# Editing a minibinder against a bacterial cytochrome c

The target was cytochrome c from a Bryobacteraceae bacterium.

Target sequence: MTQIRLLTLLLSLVVRASAEHDLQMVAWMKTINQSIDSLREMEKKTGPKAVALAERLGAAYEEMIGYWRQHGAPDAVKVSADGKAAAIVLAAAAYRGEEAQAAESIQKIGATCRPCHAAWRETTSTGKHRVKQRELK

Starting binder: MTREEYLEKYLSEEGKKTFYDFYEKLQKKYYLESENPSEETLEKADELEDKLEKAFIAYVESGGKNKKAKAEFDRLLKELNKN

The two are predicted to dock like this:
Amino acid sequence: MTQIRLLTLLLSLVVRASAEHDLQMVAWMKTINQSIDSLREMEKKTGPKAVALAERLGAAYEEMIGYWRQHGAPDAVKVSADGKAAAIVLAAAAYRGEEAQAAESIQKIGATCRPCHAAWRETTSTGKHRVKQRELK
Amino acid sequence: MTREEYLEKYLSEEGKKTFYDFYEKLQKKYYLESENPSEETLEKADELEDKLEKAFIAYVESGGKNKKAKAEFDRLLKELNKN
């Protein structure tokens, strides 16, 4: 009984890790999209709400950097690092009330989405998005 | 604890200002203003970022009493400010 349960748990962990891998990328993309959309809708791109959104962006990009490094995708690492850098500049500008810099940083974050999607995103037959497996060795 | 939660919960306004000043400068210098940094440069930037953050946190969490952390932070900040 213990060995059968252990094998079942190990098999479940492998399957769950793969599913969580895809779900995690979707969650990061959702966080980024929602945060950027919120920032774009705000009249002022500075103040505490803008700081909080920028920090969420930065945290998502930080985790994505780790993900892409682990999977040997240096082009995606660079795009994610640029997104993180722009998010941090946004957070600093939002904290200081520097509206023009904040707006520029929001635009720069938005510009990072397309290159990574072209290189690494595919659409399944059900219309969902997932990571291409082309360079995950 | 998320970085947002840490910043809000544990840093004074002066601490937040200091954090954003060095963190923004590092991102601008090595990731945004550098046209085509080598992998070696990016590794050094990542290492500098980690060391700056660790020294800053150690100093802040000691309530300003960890003079070794302060000296390390100041040394690293000087390195960041080099041309």

All structures and outcomes here came from a structure prediction model, and none was tested experimentally.

## Candidate 1: Y23R

Y23, in the binder's second helix, rested against the target's I88. The Y23R variant was predicted to bind more tightly than the starting design, and became the reference.

Arginine kept the I88 contact, while binder residues E4 and Y20 lost interactions with the target's E55. A positive charge may have suited this acidic neighborhood, although no new salt bridge appeared.

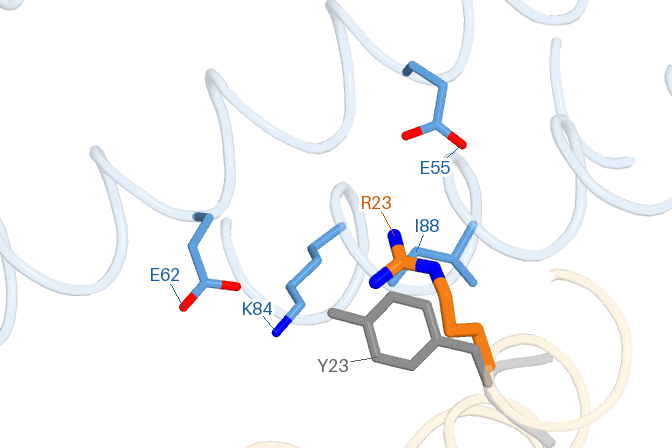
Y23R near the target's E55 and I88, with the old side chain gray, the new one orange and target residues blue. These views use one predicted model apiece and draw its polar contacts as dashes; a bond that most other predictions lack is treated as absent in the text.

## Candidate 2: Q27W

One helical turn along, Q27 lay against the target's A85 and I88. With Q27W, the binder was expected to bind better, and the edit was carried forward.

Tryptophan kept both contacts and reached the target's K84. Its broad ring probably covered the small alanine and flanking hydrocarbon more fully. The binder's R23 also gained a salt bridge to target E55, and its Y31 hydrogen-bonded to target D82.

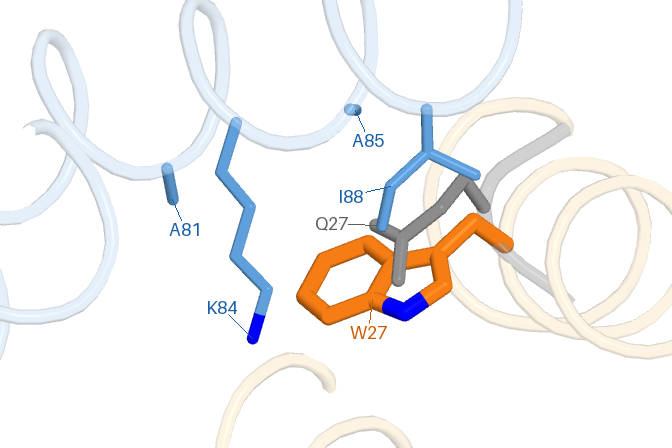
Q27W beside the target's K84, A85 and I88.

## Candidate 3: W27Q+K28L+E49D

W27 covered the target's K84, A85 and I88, K28 touched its V89, and E49, in the third helix, paired with its K84. Predicted target engagement fell far below the reference.

L28 and D49 retained their predecessors' contacts, but Q27 fell short of K84, and the binder's R23 lost its salt bridge. Removing tryptophan was a plausible cause, though the edits were not separated.

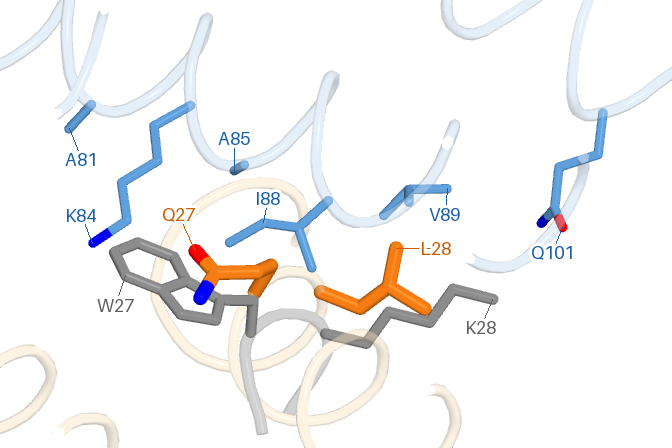
W27Q and K28L with the target's K84, A85, I88 and V89.

## Candidate 4: R23A

R23 bridged to the target's E55 and leaned on its I88. The R23A variant was predicted to bind less tightly than the reference.

Alanine only grazed I88 and could not pair with E55. Since tyrosine had also fared worse than arginine, the position seemed to reward length combined with positive charge.

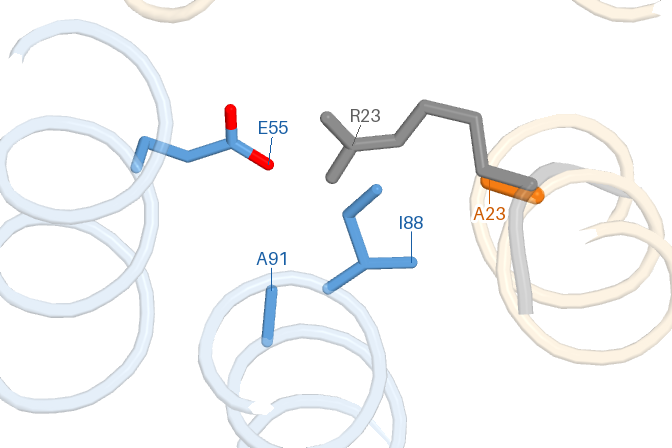
R23A near the target's E55 and I88.

## Candidate 5: Y20F

Y20, in the second helix, nestled against the target's V51, A91, A92 and Y95. With Y20F, the binder was expected to bind about equally well, so the reference stayed.

Phenylalanine kept those contacts and touched the target's E55. The ring apparently mattered more than its hydroxyl.

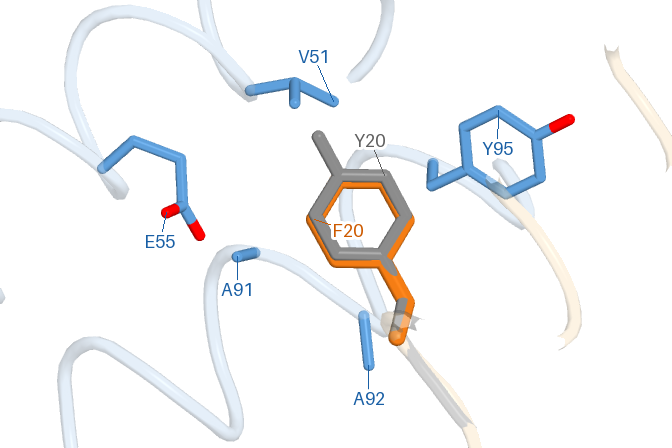
Y20F among the target's V51, E55, A91, A92 and Y95.

## Candidate 6: E13Q+R23Y+E39S

E13 hydrogen-bonded to the target's Y95, R23 contacted its E55 and I88, and E39, in the third helix, paired with its R69. Modelled engagement was greatly reduced.

The binder could not be placed reliably, leaving no contacts to interpret. Reversing the helpful arginine edit may have contributed, but could not be singled out.

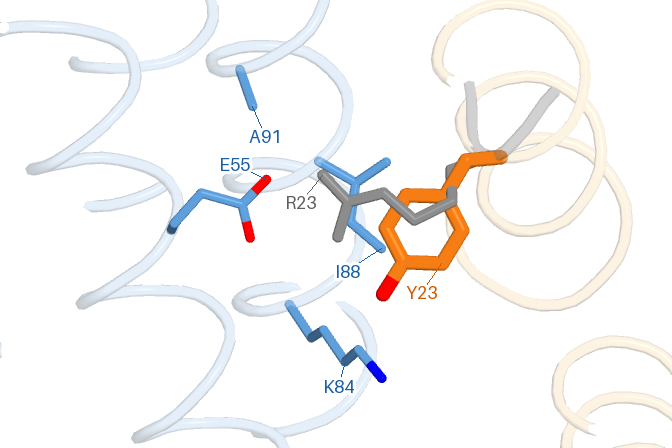
R23Y near the target's E55 and I88.

## Candidate 7: E39S

This edit changed only E39, the salt-bridge partner of the target's R69. The variant was predicted to bind about as well as the reference, which was retained.

Serine made no lasting contact, and the binder's L42 also lost touch with R69. The bridge therefore looked dispensable, and E39S alone did not explain candidate 6.

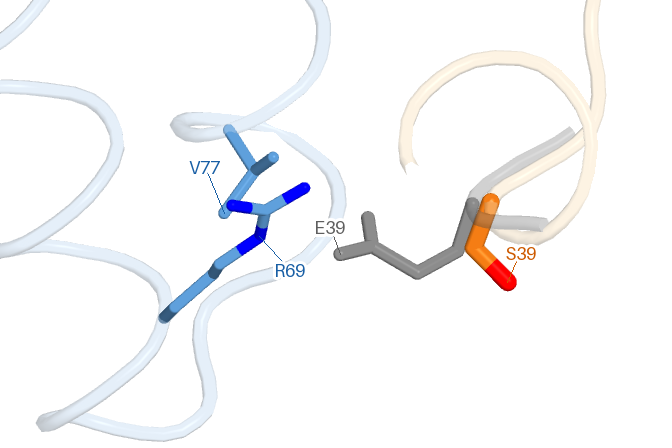
E39S near the target's R69 and V77.

## Candidate 8: W27K+E39D+L42Y

W27 lay across the target's K84, A85 and I88. In the third helix, E39 paired with target R69, and L42 touched target R69 and A81. With these edits, the binder was expected to bind far worse.

No dependable binding geometry emerged. Lysine removed the ring and put a positive charge near the target's K84, a reasonable but unproven explanation.

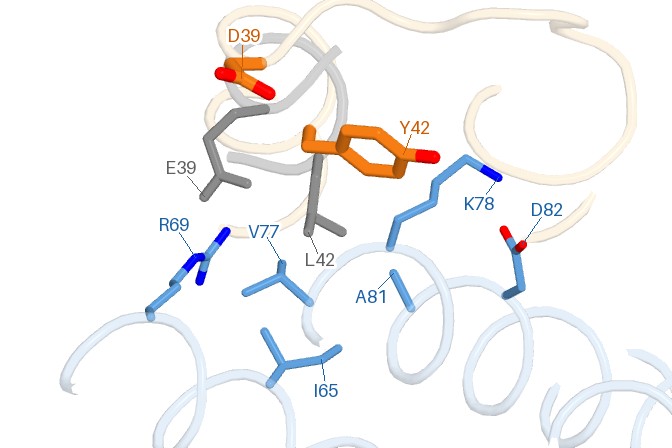
L42Y and E39D, overlaid on the reference's pose, near the target's I65, R69 and A81.

## Candidate 9: K17Q+D46A+E49K

K17 merely brushed the target's Y95. D46 formed salt bridges with its R69 and K84, and E49 with its K84. Computed engagement dropped sharply relative to the reference.

The binder's placement was again uncertain. Replacing two acids, one with lysine, probably suited this positive patch poorly, although no edit was tried alone.

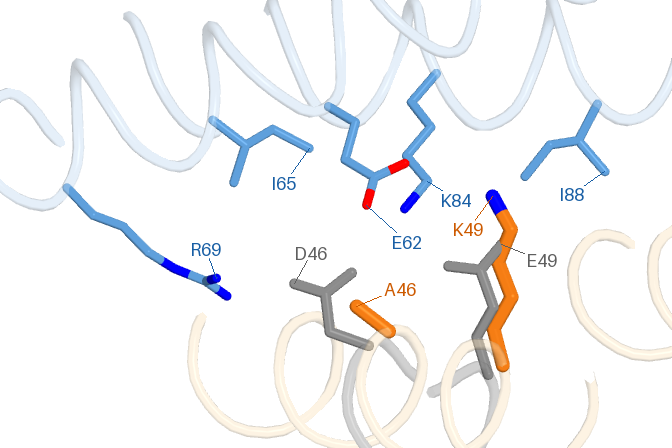
D46A and E49K, overlaid on the reference's pose, near the target's E62, R69 and K84.

## Candidate 10: E13D

E13, early in the second helix, hydrogen-bonded to the target's Y95, including through a backbone interaction. The E13D variant was predicted to match the reference and was not kept.

Only the backbone bond survived with the shorter aspartate, suggesting that glutamate's extra reach added little.

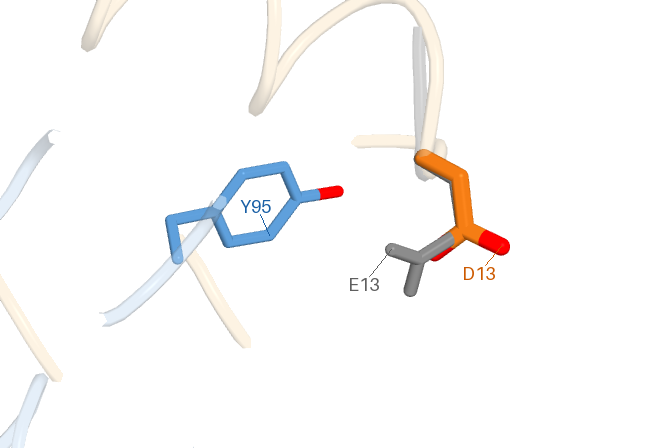
E13D beside the target's Y95.

## Candidate 11: W27G

W27 spanned the target's K84, A85 and I88. With W27G, the binder was expected to bind much worse.

Glycine scarcely reached A85, and the binder's R23 lost its bridge to target E55. This single edit pointed to tryptophan as an anchor, though glycine may also have loosened the helix.

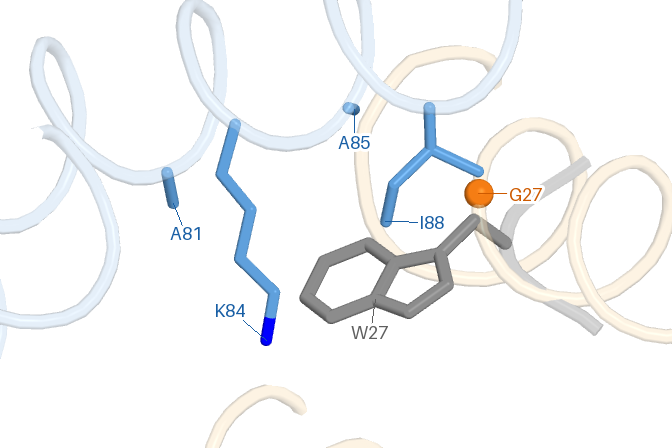
W27G facing the target's K84, A85 and I88.

## Candidate 12: E4K+E24S+L42Y

E4, in the first helix, skimmed the target's A52, E55 and R56. E24 touched its V89 and A92 and paired with its R96, while L42 met its R69 and A81. Predicted engagement improved, making this the new reference.

K4 made no stable contact and S24 only light ones. Y42 kept leucine's partners, added the target's I65 and K84, and hydrogen-bonded to K84. The binder's Y20, K28 and E43 gained polar contacts with target E55, Q101 and R69, respectively, while its R23 lost the E55 bridge. Tyrosine's wider reach offered a plausible explanation, but the credit belonged to the combination: L42Y had also appeared in candidate 8.

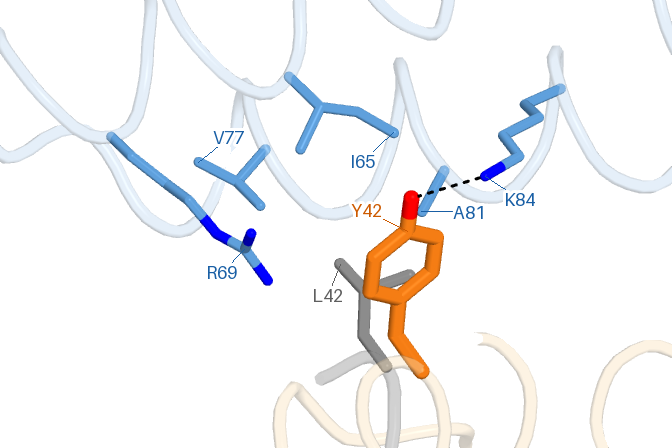
L42Y among the target's I65, R69, A81 and K84.

## Candidate 13: W27Y

In the updated reference, W27 still covered the target's K84, A85 and I88. The W27Y variant was predicted to bind far less tightly.

Tyrosine kept those partners and even hydrogen-bonded to K84, so its own contacts did not explain the drop. However, the binder's K28 and Y31 lost hydrogen bonds to target Q101 and D82. Tryptophan's larger ring may have seated the whole helix better.

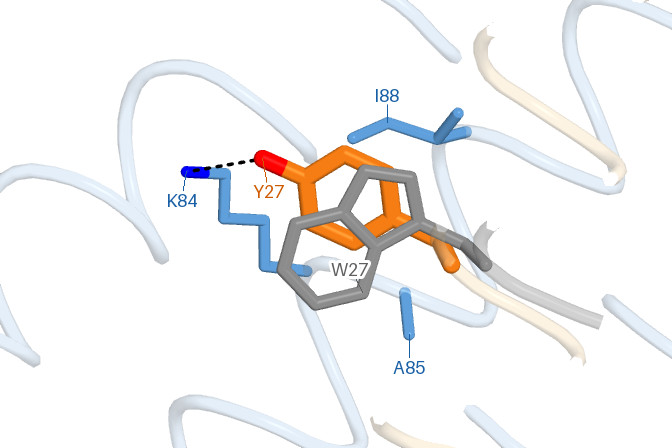
W27Y against the target's K84, A85 and I88.

## Candidate 14: Y20F+N36D+I57F

Y20 now hydrogen-bonded to the target's E55 and touched its A91, A92 and Y95. N36, in a loop, grazed target K78, and I57, in the third helix, had no regular partner. With these edits, expected binding was about the same, and the reference stood.

F20 traded the hydrogen bond for contact with the target's V51. D36 and F57 stayed peripheral, which probably limited their influence.

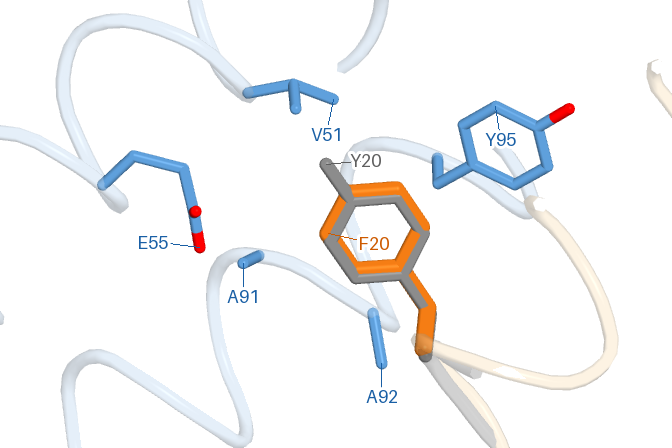
Y20F with the target's V51, E55 and Y95.

## Candidate 15: Y20F

Here Y20, with its hydrogen bond to the target's E55, was edited alone. Modelled engagement was comparable to the reference, which remained in place.

Phenylalanine again picked up the target's V51 and kept its A91, A92 and Y95. The hydroxyl appeared optional even when it had a partner.

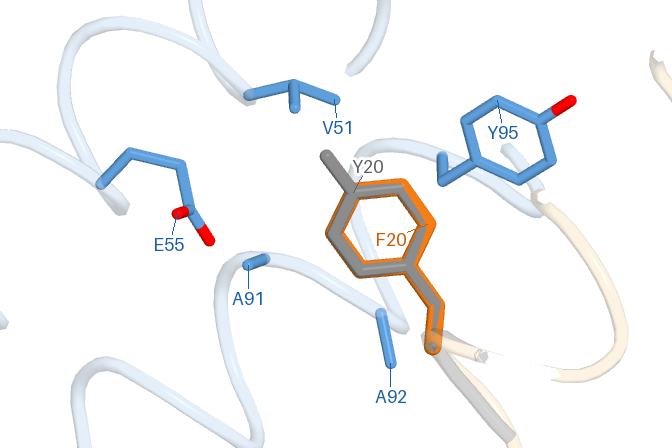
Y20F beside the target's V51, A91, A92 and Y95.

## Candidate 16: F19Y

F19, in the second helix, had no persistent target contact. The F19Y variant was predicted to bind about as well as the reference and was not adopted.

Tyrosine found no partner either, presumably because this position lay outside the interface.

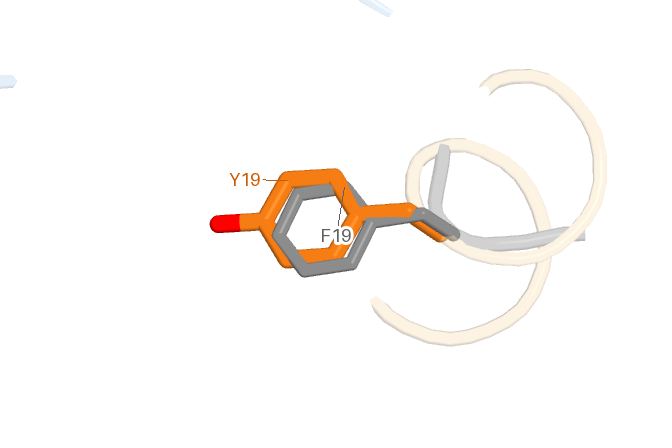
F19Y, with no target residue close enough to be drawn.

## What the predictions favored

Candidate 12 was the best design, carrying E4K+Y23R+E24S+Q27W+L42Y. It was predicted to bind far better than the starting binder, with a confidently modelled interface.

Final binder: MTRKEYLEKYLSEEGKKTFYDFRSKLWKKYYLESENPSEETYEKADELEDKLEKAFIAYVESGGKNKKAKAEFDRLLKELNKN

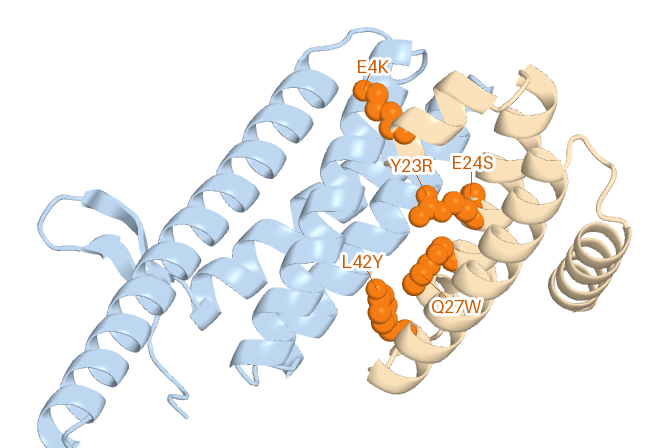
The final complex, with the target pale blue, the binder pale orange and side chains that differ from the start as orange spheres.

The predictions chiefly favored tryptophan at binder position 27, over the target's K84, A85 and I88. Position 23, beside target I88 and E55, preferred arginine, although its salt bridge came and went. Position 20 accepted tyrosine or phenylalanine against target A91, A92 and Y95. The binder's K28, Y31 and L32 extended this face across target D82, A85 and V89, but were never edited individually.

On the third helix, the best design placed Y42 and acidic side chains against the target's R69 and K84. The evidence for tyrosine at 42 and acids at 46 and 49 came only from combined edits, while binder positions 13, 19 and 39 tolerated the single edits tried.

The predictions argued against replacing the binder's W27, even with tyrosine, against trimming R23 to alanine and, more tentatively, against removing the negative charges facing the target's K84.